# Editing a nanobody against a Streptomyces monooxygenase family protein

The starting design is a nanobody (VHH) of 119 residues with no reliably predicted position on its target, an antibiotic biosynthesis monooxygenase family protein from Streptomyces. All structures and binding effects here are computed, so experiments might show something different.

Target sequence: MTDDGITLIDAWEVPEDRIDESLARWRERVGLIHTAPGFRDARLHRGLHPESRLGLVNVAHWDSVEARDEALAHPAFTASAATAAGYATVHGGWYQVAAAFRTERIDAKVDDASIRSPLGIVPLQPFGTYTGSSKRW

Starting nanobody: QVQLQESGGGLVQAGGSLRLSCAASGIIISVNILAWYRQTPGKQRERIAIITTAGDTSYVDSVKGRFTISRDDAKNTMYLQMNSLIPEDTAVYYCNLVDLQTEEMRPFWGRGTQVTVSS

This is the structural model for those sequences.
């Protein structure tokens, strides 16, 4: 029914020529923390606008702020991930879902008398189900 | 199919040594993150050693200086050398691999091998 977790959103100011390096470091960091108590999932987004100062955005889901703080304080989870790249600035915070919407995919022409979702009436799913996939952009 | 198989566990007296092996098939270890975990009944699984793709290692304090994680890329096998064993090291030991090569990164686990340290 509900997702009690919280969302960490980190926006990174990263030089364009360092984006691939930042992605590789992010992959390694997730590999280090994937079994930390309270970790759920994470997805890294690459900016599509060439003038965007926020070239990468990490969206991660945790059980709580305390769970993440404990994971980052534990030496086994921070040894190689602790070196923040000196070339990046990170702006981050914690969020909860305040509102959600999922659209129906309506292709081409639709008869007025039959306008409805292709799958009938489907209740909204929890935010994590809608956005919890680890798939790329 | 990816498989990880631990071996080398057993019964050993305190002060003794064991070497655990984790043979991987269906995946190449040299480009992925590898770790050893251990678990005692009623407790959460604990990561005790990790080795990164660059070869950097890290250990929890309780094993630092006594345990050494290593890998042999030619044999596609990871190791844990365990020296100066104490009864508190008694646990089931699991190897772990995190696949860094796919878009959807995923962990793989071995079935575990029992290590028992008698006093």
């Amino acid at each position: 029914m509900t997702d009690d977790g919280i969302t960490l959103i980190d926006a990174w100011e990263v030089p364009e020529d360092r984006i691939d390096e930042s992605l590789a470091r992010w992959r390694e960091r997730v590999g280090l923390i994937h079994t930390a108590p309270g970790f759920r999932d994470a997805r890294l987004h690459r900016g599509l606008h060439p003038e965007s100062r926020l070239g990468l955005v990490n969206v991660a889901h945790w059980d709580s702020v305390e769970a993440r703080d404990e994971a980052l304080a534990h030496p086994a989870f921070t040894a190689s991930a602790a070196t923040a790249a000196g070339y990046a600035t990170v702006h981050g915070g914690w969020y909860q879902v305040a509102a959600a919407f999922r659209t129906e995919r309506i292709d081409a022409k639709v008869d007025d008398a039959s306008i409805r979702s292709p799958l009938g009436i489907v209740p909204l799913q929890p935010f994590g189900t809608y956005t919890g996939s680890s798939k790329r952009w | 199919q990816v498989q990880l198989q631990e071996s080398g566990g057993g019964l050993v007296q305190a002060g003794g040594s064991l070497r655990l092996s984790c043979a991987a098939s269906g995946i190449i270890i040299s480009v992925n993150i590898l770790a050893w975990y251990r678990q005692t009944p009623g407790k959460q699984r604990e990561r005790i050693a990790i080795i990164t793709t660059a070869g950097d290692t890290s250990y929890v304090d309780s094993v630092k200086g006594r345990f050494t994680i290593s890998r042999d890329d030619a044999k596609n096998t990871m190791y844990l050398q365990m020296n100066s064993l104490i009864p508190e090291d008694t646990a089931v030991y699991y190897c772990n691999l995190v696949d860094l090569q796919t878009e959807e990164m995923r962990p793989f686990w071995g079935r575990g091998t029992q290590v028992t340290v008698s006093s």

Residues are numbered sequentially along each chain, without an antibody numbering scheme. Each step edits the template, meaning the best nanobody so far.

## Step 1: Ser58Ile

With Ser58Ile in CDR2, predicted binding worsens. A small hydroxyl side chain becomes a branched hydrophobic one, but neither version docks reliably enough to show why this hurts. Ser58 stays.

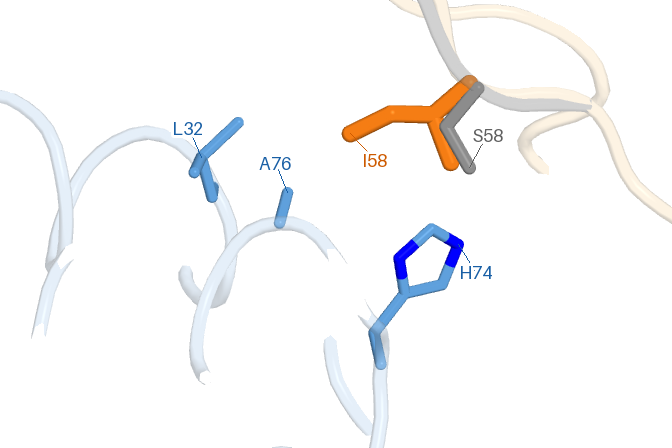
Ser58Ile near target Leu32, His74 and Ala76, with the old binder laid onto the new pose, the old side chain in gray, the new in orange and target residues in blue. The close-ups each come from a single predicted structure, whose polar contacts are dashed; the discussion ignores those that don't recur across predictions.

## Step 2: Ile50Met and Thr102Val

The variant with Ile50Met in CDR2 and Thr102Val in CDR3 shows about the same predicted binding. One edit adds flexibility and the other removes a hydroxyl. The placement remains uncertain, and neither is kept.

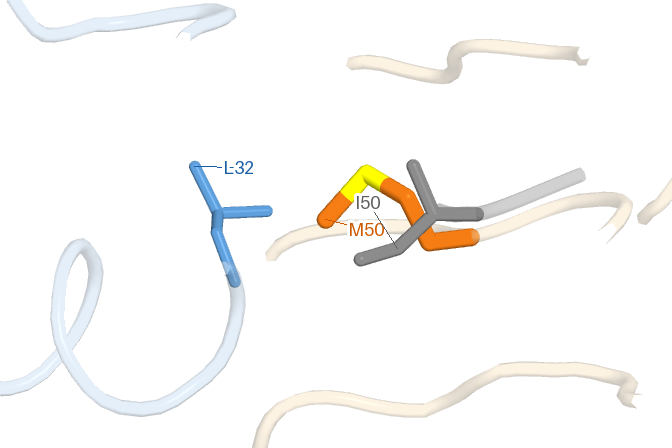
Ile50Met beside target Leu32.

## Step 3: Thr52Leu

The binder bearing Thr52Leu is predicted to stick about as well as the template. A larger, greasier side chain at this CDR2 position does not settle the docking, so the template is unchanged.

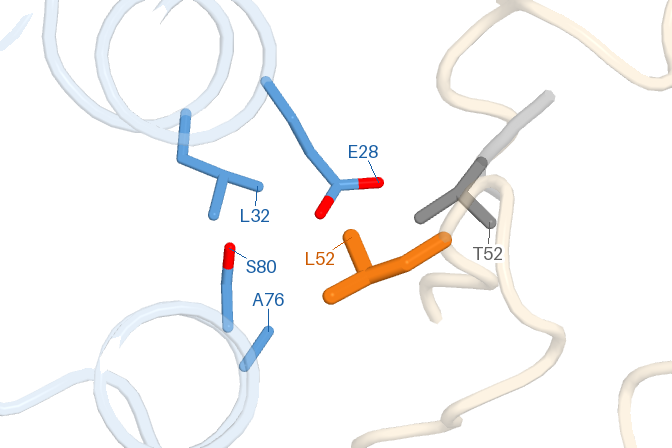
Thr52Leu with target Glu28, Leu32, Ala76 and Ser80.

## Step 4: Val98Ile

Upon Val98Ile, the complex is expected to form less readily. This CDR3 edit adds just one methylene group, and there are no dependable contacts to explain the loss. It is dropped.

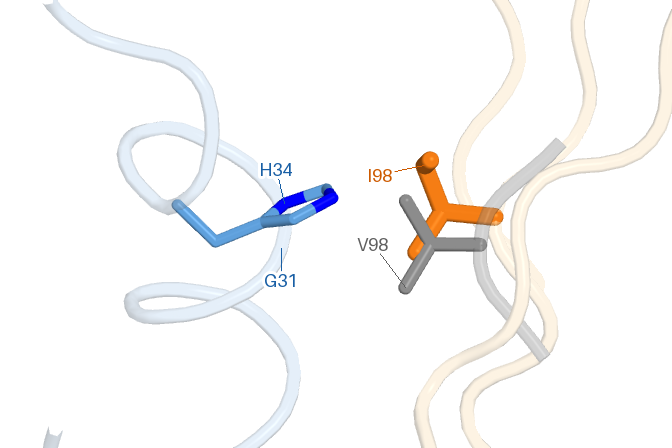
Val98Ile beside target Gly31 and His34.

## Step 5: Met105Gln

With Met105Gln in CDR3, computed binding worsens. Glutamine is similar in length but polar, so hydrophobic character may matter here, although the pose is too uncertain to confirm it. Met105 stays.

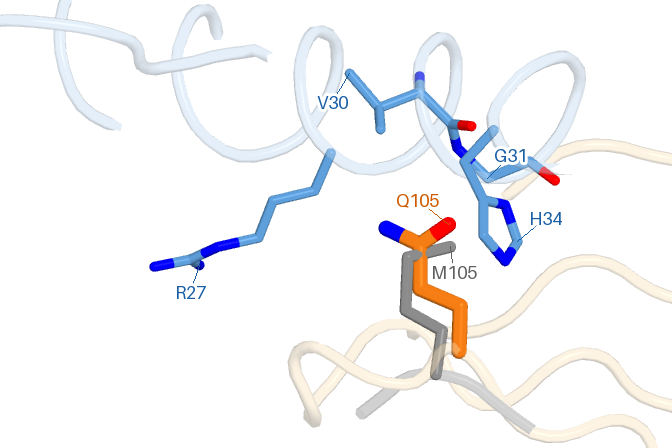
Met105Gln near target Arg27, Val30, Gly31 and His34, with the old binder overlaid on the new pose.

## Step 6: Asn96His

The Asn96His variant shows reduced predicted binding and is set aside. A bulkier ring replaces an amide at the base of CDR3, but the unsettled docking leaves the cause open.

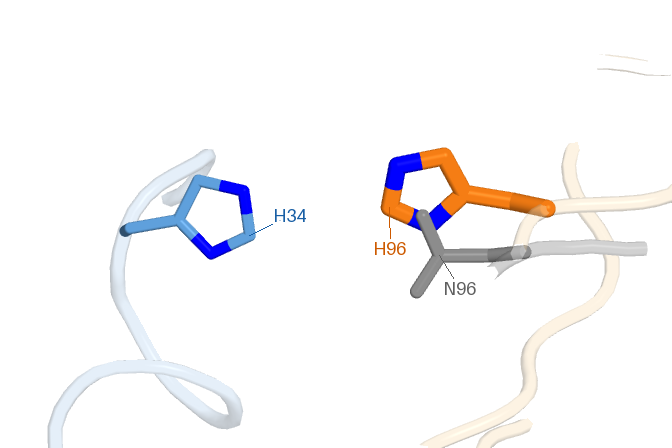
Asn96His with target His34.

## Step 7: Val98Ser and Glu104Gln

The binder bearing Val98Ser and Glu104Gln is predicted to stick less well than the template. CDR3 loses a hydrophobic side chain and a negative charge together. Their effects cannot be separated, no trustworthy pose emerges, and both edits are dropped.

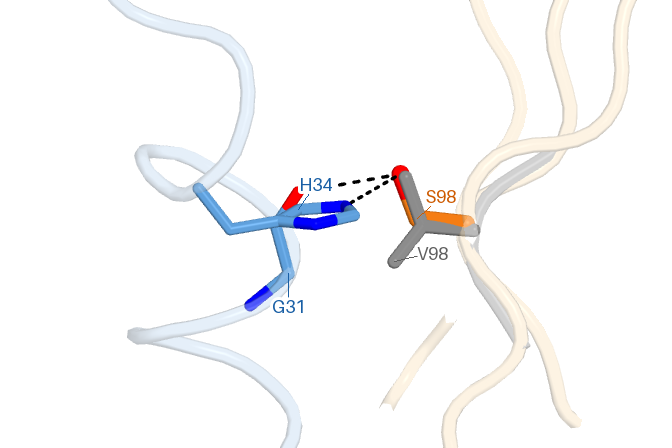
Val98Ser near target Gly31 and His34, with the old binder overlaid on the new pose.

## Step 8: Leu100Pro

Upon Leu100Pro, the complex is expected to form less readily. Proline restricts the backbone and removes its amide hydrogen, which could disturb CDR3, though the placement is again unreliable. The starting design remains the template.

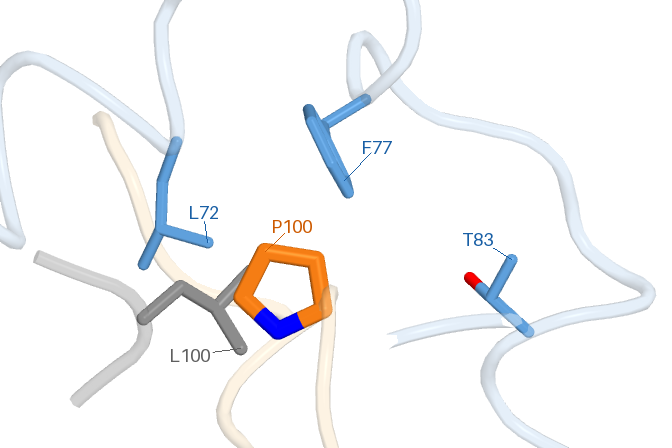
Leu100Pro with target Leu72, Phe77 and Thr83, the old binder overlaid on the new pose.

## Step 9: Ile50Tyr

With Ile50Tyr, predicted binding improves. The nanobody now adopts a credible pose, with Tyr50 of CDR2 resting against Leu32 on a target helix. The broad aromatic ring plausibly covers this leucine better than isoleucine or the methionine of step 2. Tyr50 enters the template.

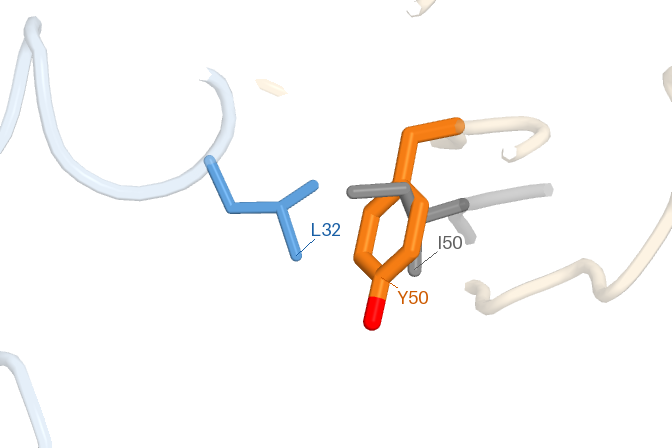
Ile50Tyr beside target Leu32.

## Step 10: Glu103Val

The Glu103Val variant shows improved computed binding and becomes the template. This CDR3 position only grazes target Arg27 before and after, so its own contacts do not explain the gain. Elsewhere, the backbone of binder Thr53 gains a hydrogen bond to target Glu28, suggesting a small shift in how the nanobody sits.

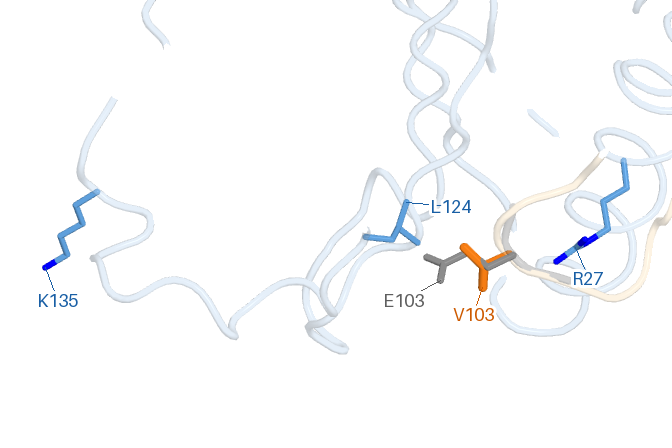
Glu103Val with target Arg27, Leu124 and Lys135.

## Step 11: Pro107Asp

The binder bearing Pro107Asp is predicted to stick better than the template. Proline at this CDR3 position simply leans on target His34. Aspartate keeps that contact and adds a hydrogen bond, its carboxylate being a natural acceptor for a histidine NH.

Binder Arg47, in the framework, also gains a hydrogen bond to the backbone of target Ala76. Meanwhile, binder Tyr37 loses its hydrogen bond and packing with target Thr35, and binder Val98 leaves target Gly31. The exchange appears worthwhile, and Asp107 is carried forward.

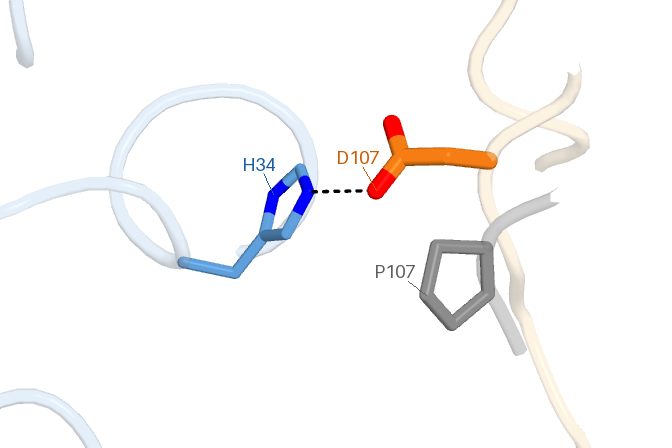
Pro107Asp beside target His34.

## Step 12: Asp107Ile

Upon Asp107Ile, the complex is expected to form less readily. Isoleucine still touches target His34, but its side chain cannot hydrogen bond. The backbone bond from binder Thr53 to target Glu28 also disappears.

Binder Tyr37 recovers its contacts with target Thr35, and binder Arg47 settles against target Leu32, apparently without making up the difference. This suggests that His34 prefers a polar partner. Asp107 stays.

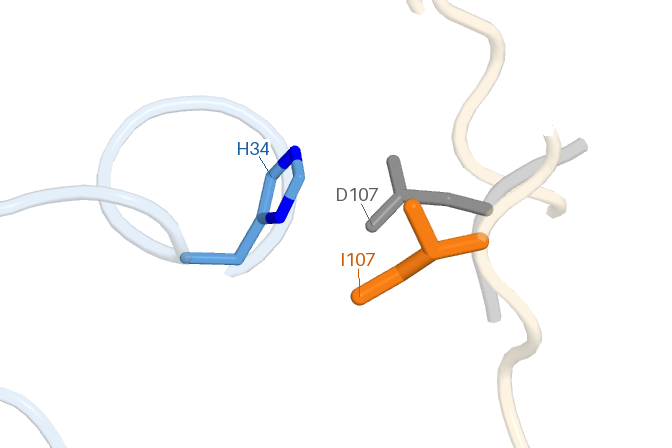
Asp107Ile beside target His34.

## Step 13: Ile33Tyr

With Ile33Tyr in CDR1, predicted binding worsens sharply. Isoleucine nestles against target Glu28, Gly31 and Leu32, whereas tyrosine keeps only the last two. Binder Thr53 also loses its backbone bond to Glu28. Glycine lets a partner come very close to the helix, and a large ring may spoil that fit. The edit is dropped.

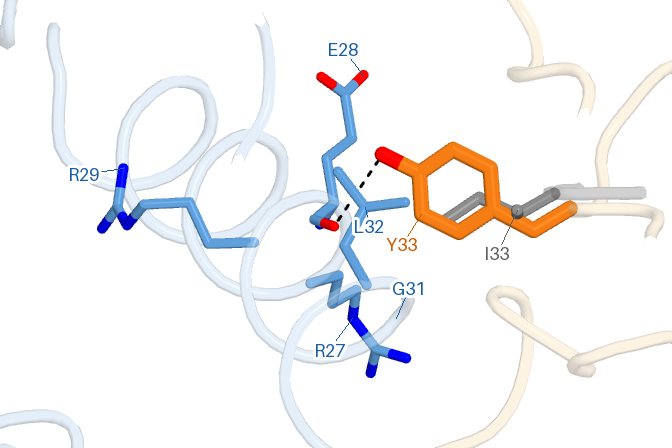
Ile33Tyr with target Arg27, Glu28, Arg29, Gly31 and Leu32.

## Step 14: Tyr50Ile and Thr53Ser

The variant with Tyr50Ile and Thr53Ser shows reduced predicted binding. Ile50 touches target Leu32 and Ala76, just as tyrosine does in the template. Ser53 keeps a hydrogen bond to target Glu28 but loses the one made through its backbone. Elsewhere, binder Tyr37 bonds to target Thr35 and binder Arg47 meets target Phe77.

The decline fits the preference for tyrosine in step 9, but it cannot be assigned to either CDR2 edit alone. Neither is kept.

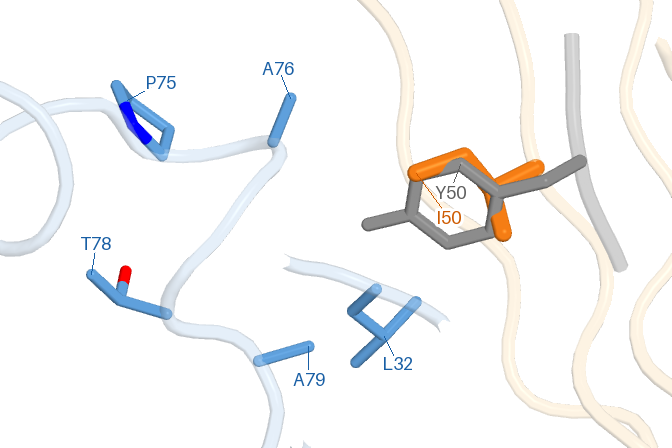
Tyr50Ile with target Leu32, Pro75, Ala76, Thr78 and Ala79.

## Step 15: Leu34Gly and Val98Phe

The binder bearing Leu34Gly and Val98Phe is predicted to stick better than the template. Val98 reaches only target His34, while Phe98 spreads across Val30, Gly31 and His34. Binder position 34, in CDR1, has no lasting contact with the target as either leucine or glycine. Binder Arg47 gains a hydrogen bond to the backbone of target Gly31, and binder Met105 now lies against target Trp26.

A flat ring plausibly suits the helix surface left open by Gly31, and removing the binder's leucine may make room for it. Neither edit is tested alone, so they share the credit and enter the template together.

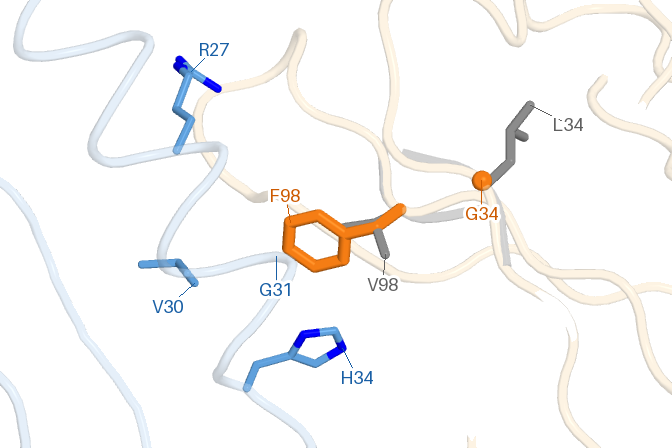
Val98Phe and Leu34Gly with target Arg27, Val30, Gly31 and His34.

## Step 16: Asp107Val

Upon Asp107Val, the complex is expected to form less readily. Like isoleucine, valine stays against target His34 but gives up the hydrogen bond. Binder Ile33 also parts from target Leu32, and the backbone-mediated bonds linking binder Arg47 to target Gly31 and binder Thr53 to target Glu28 are lost. Binder Tyr37 regains its bond to target Thr35, again without rescuing the variant. Asp107 stays.

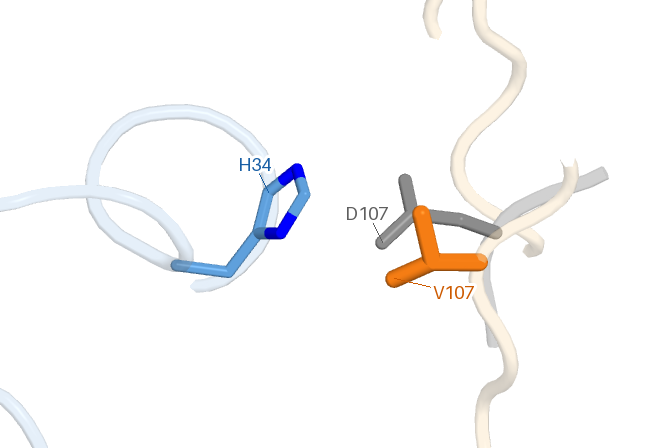
Asp107Val beside target His34.

## Step 17: Ile33Tyr

With Ile33Tyr, now on the template containing Gly34 and Phe98, computed binding worsens. This time tyrosine retains the packing against target Glu28, Gly31 and Leu32 and adds a hydrogen bond to the Glu28 backbone. Binder Thr53, however, again loses its backbone bond to that residue. Both attempts suggest that the ring disturbs the fit nearby, so Ile33 stays.

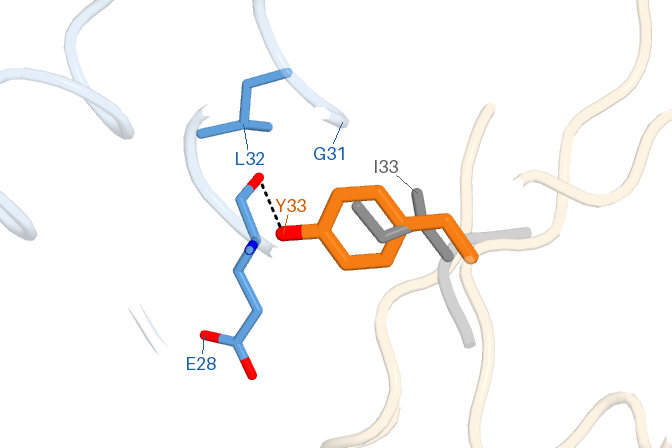
Ile33Tyr with target Glu28, Gly31 and Leu32.

## Step 18: Thr53Arg

The Thr53Arg variant shows essentially unchanged predicted binding. Threonine bonds to target Glu28 through both backbone and side chain, while arginine merely brushes Ala24 and Glu28, forming no salt bridge. The contacts do not explain this tolerance, which cautions against blaming earlier declines on the Thr53 backbone bond alone. The template keeps threonine.

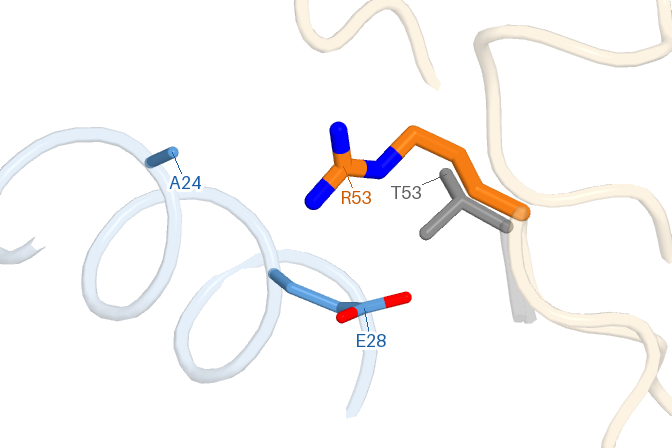
Thr53Arg with target Ala24 and Glu28.

## The resulting design

The best design overall is the template from step 15, carrying Leu34Gly, Ile50Tyr, Val98Phe, Glu103Val and Pro107Asp. Its predicted binding is far better than that of the starting nanobody, and its interface is modelled with confidence.

Final nanobody: QVQLQESGGGLVQAGGSLRLSCAASGIIISVNIGAWYRQTPGKQRERIAYITTAGDTSYVDSVKGRFTISRDDAKNTMYLQMNSLIPEDTAVYYCNLFDLQTVEMRDFWGRGTQVTVSS

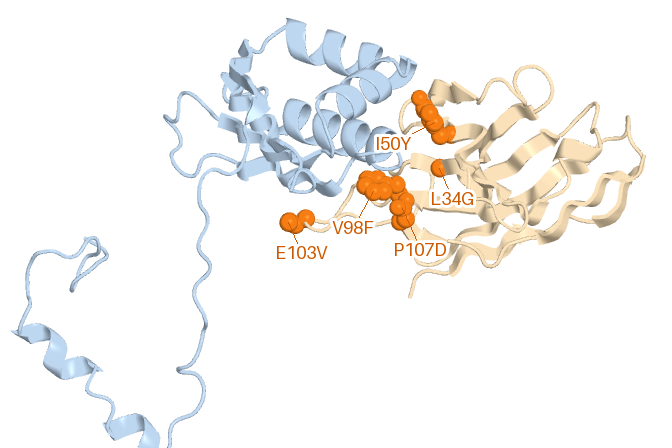
The whole final complex, with the target in pale blue, the binder in pale orange and side chains that differ from the start as orange spheres.

## What this target wants from a binder

The predictions favor covering the target's helical surface from Trp26 to His34, along with nearby Thr35 and Ala76. On the binder, they favor aromatic rings at two positions: Tyr50 against target Leu32 and Ala76, and Phe98, accompanied by Gly34, against target Val30, Gly31 and His34. Position 107 does best with a hydrogen bond partner for His34, with aspartate beating proline, isoleucine and valine. Position 33 suits a compact hydrophobic isoleucine. Valine is preferred to glutamate at 103, for unclear reasons.

Other binder residues complete the modelled interface. Leu100 and Thr102 hold target Arg27 through their backbones, and Met105 covers target Trp26, Arg27 and Val30. Thr52 and Thr53 meet target Glu28, although each tolerates the larger replacement tried. From the framework, Arg47 bonds to the backbone of target Gly31 and Leu32, while Tyr37 rests on target Thr35.

The predictions argue against tyrosine at binder position 33 and hydrophobic side chains at 107. Ser58Ile, Asn96His, Val98Ile, Leu100Pro, Met105Gln and the pairing of Val98Ser with Glu104Gln are also disfavored, though they are tested only before a reliable pose appears. An extra hydrogen bond is not enough to recommend an edit: the one between binder Tyr37 and target Thr35 repeatedly returns in variants predicted to bind less well.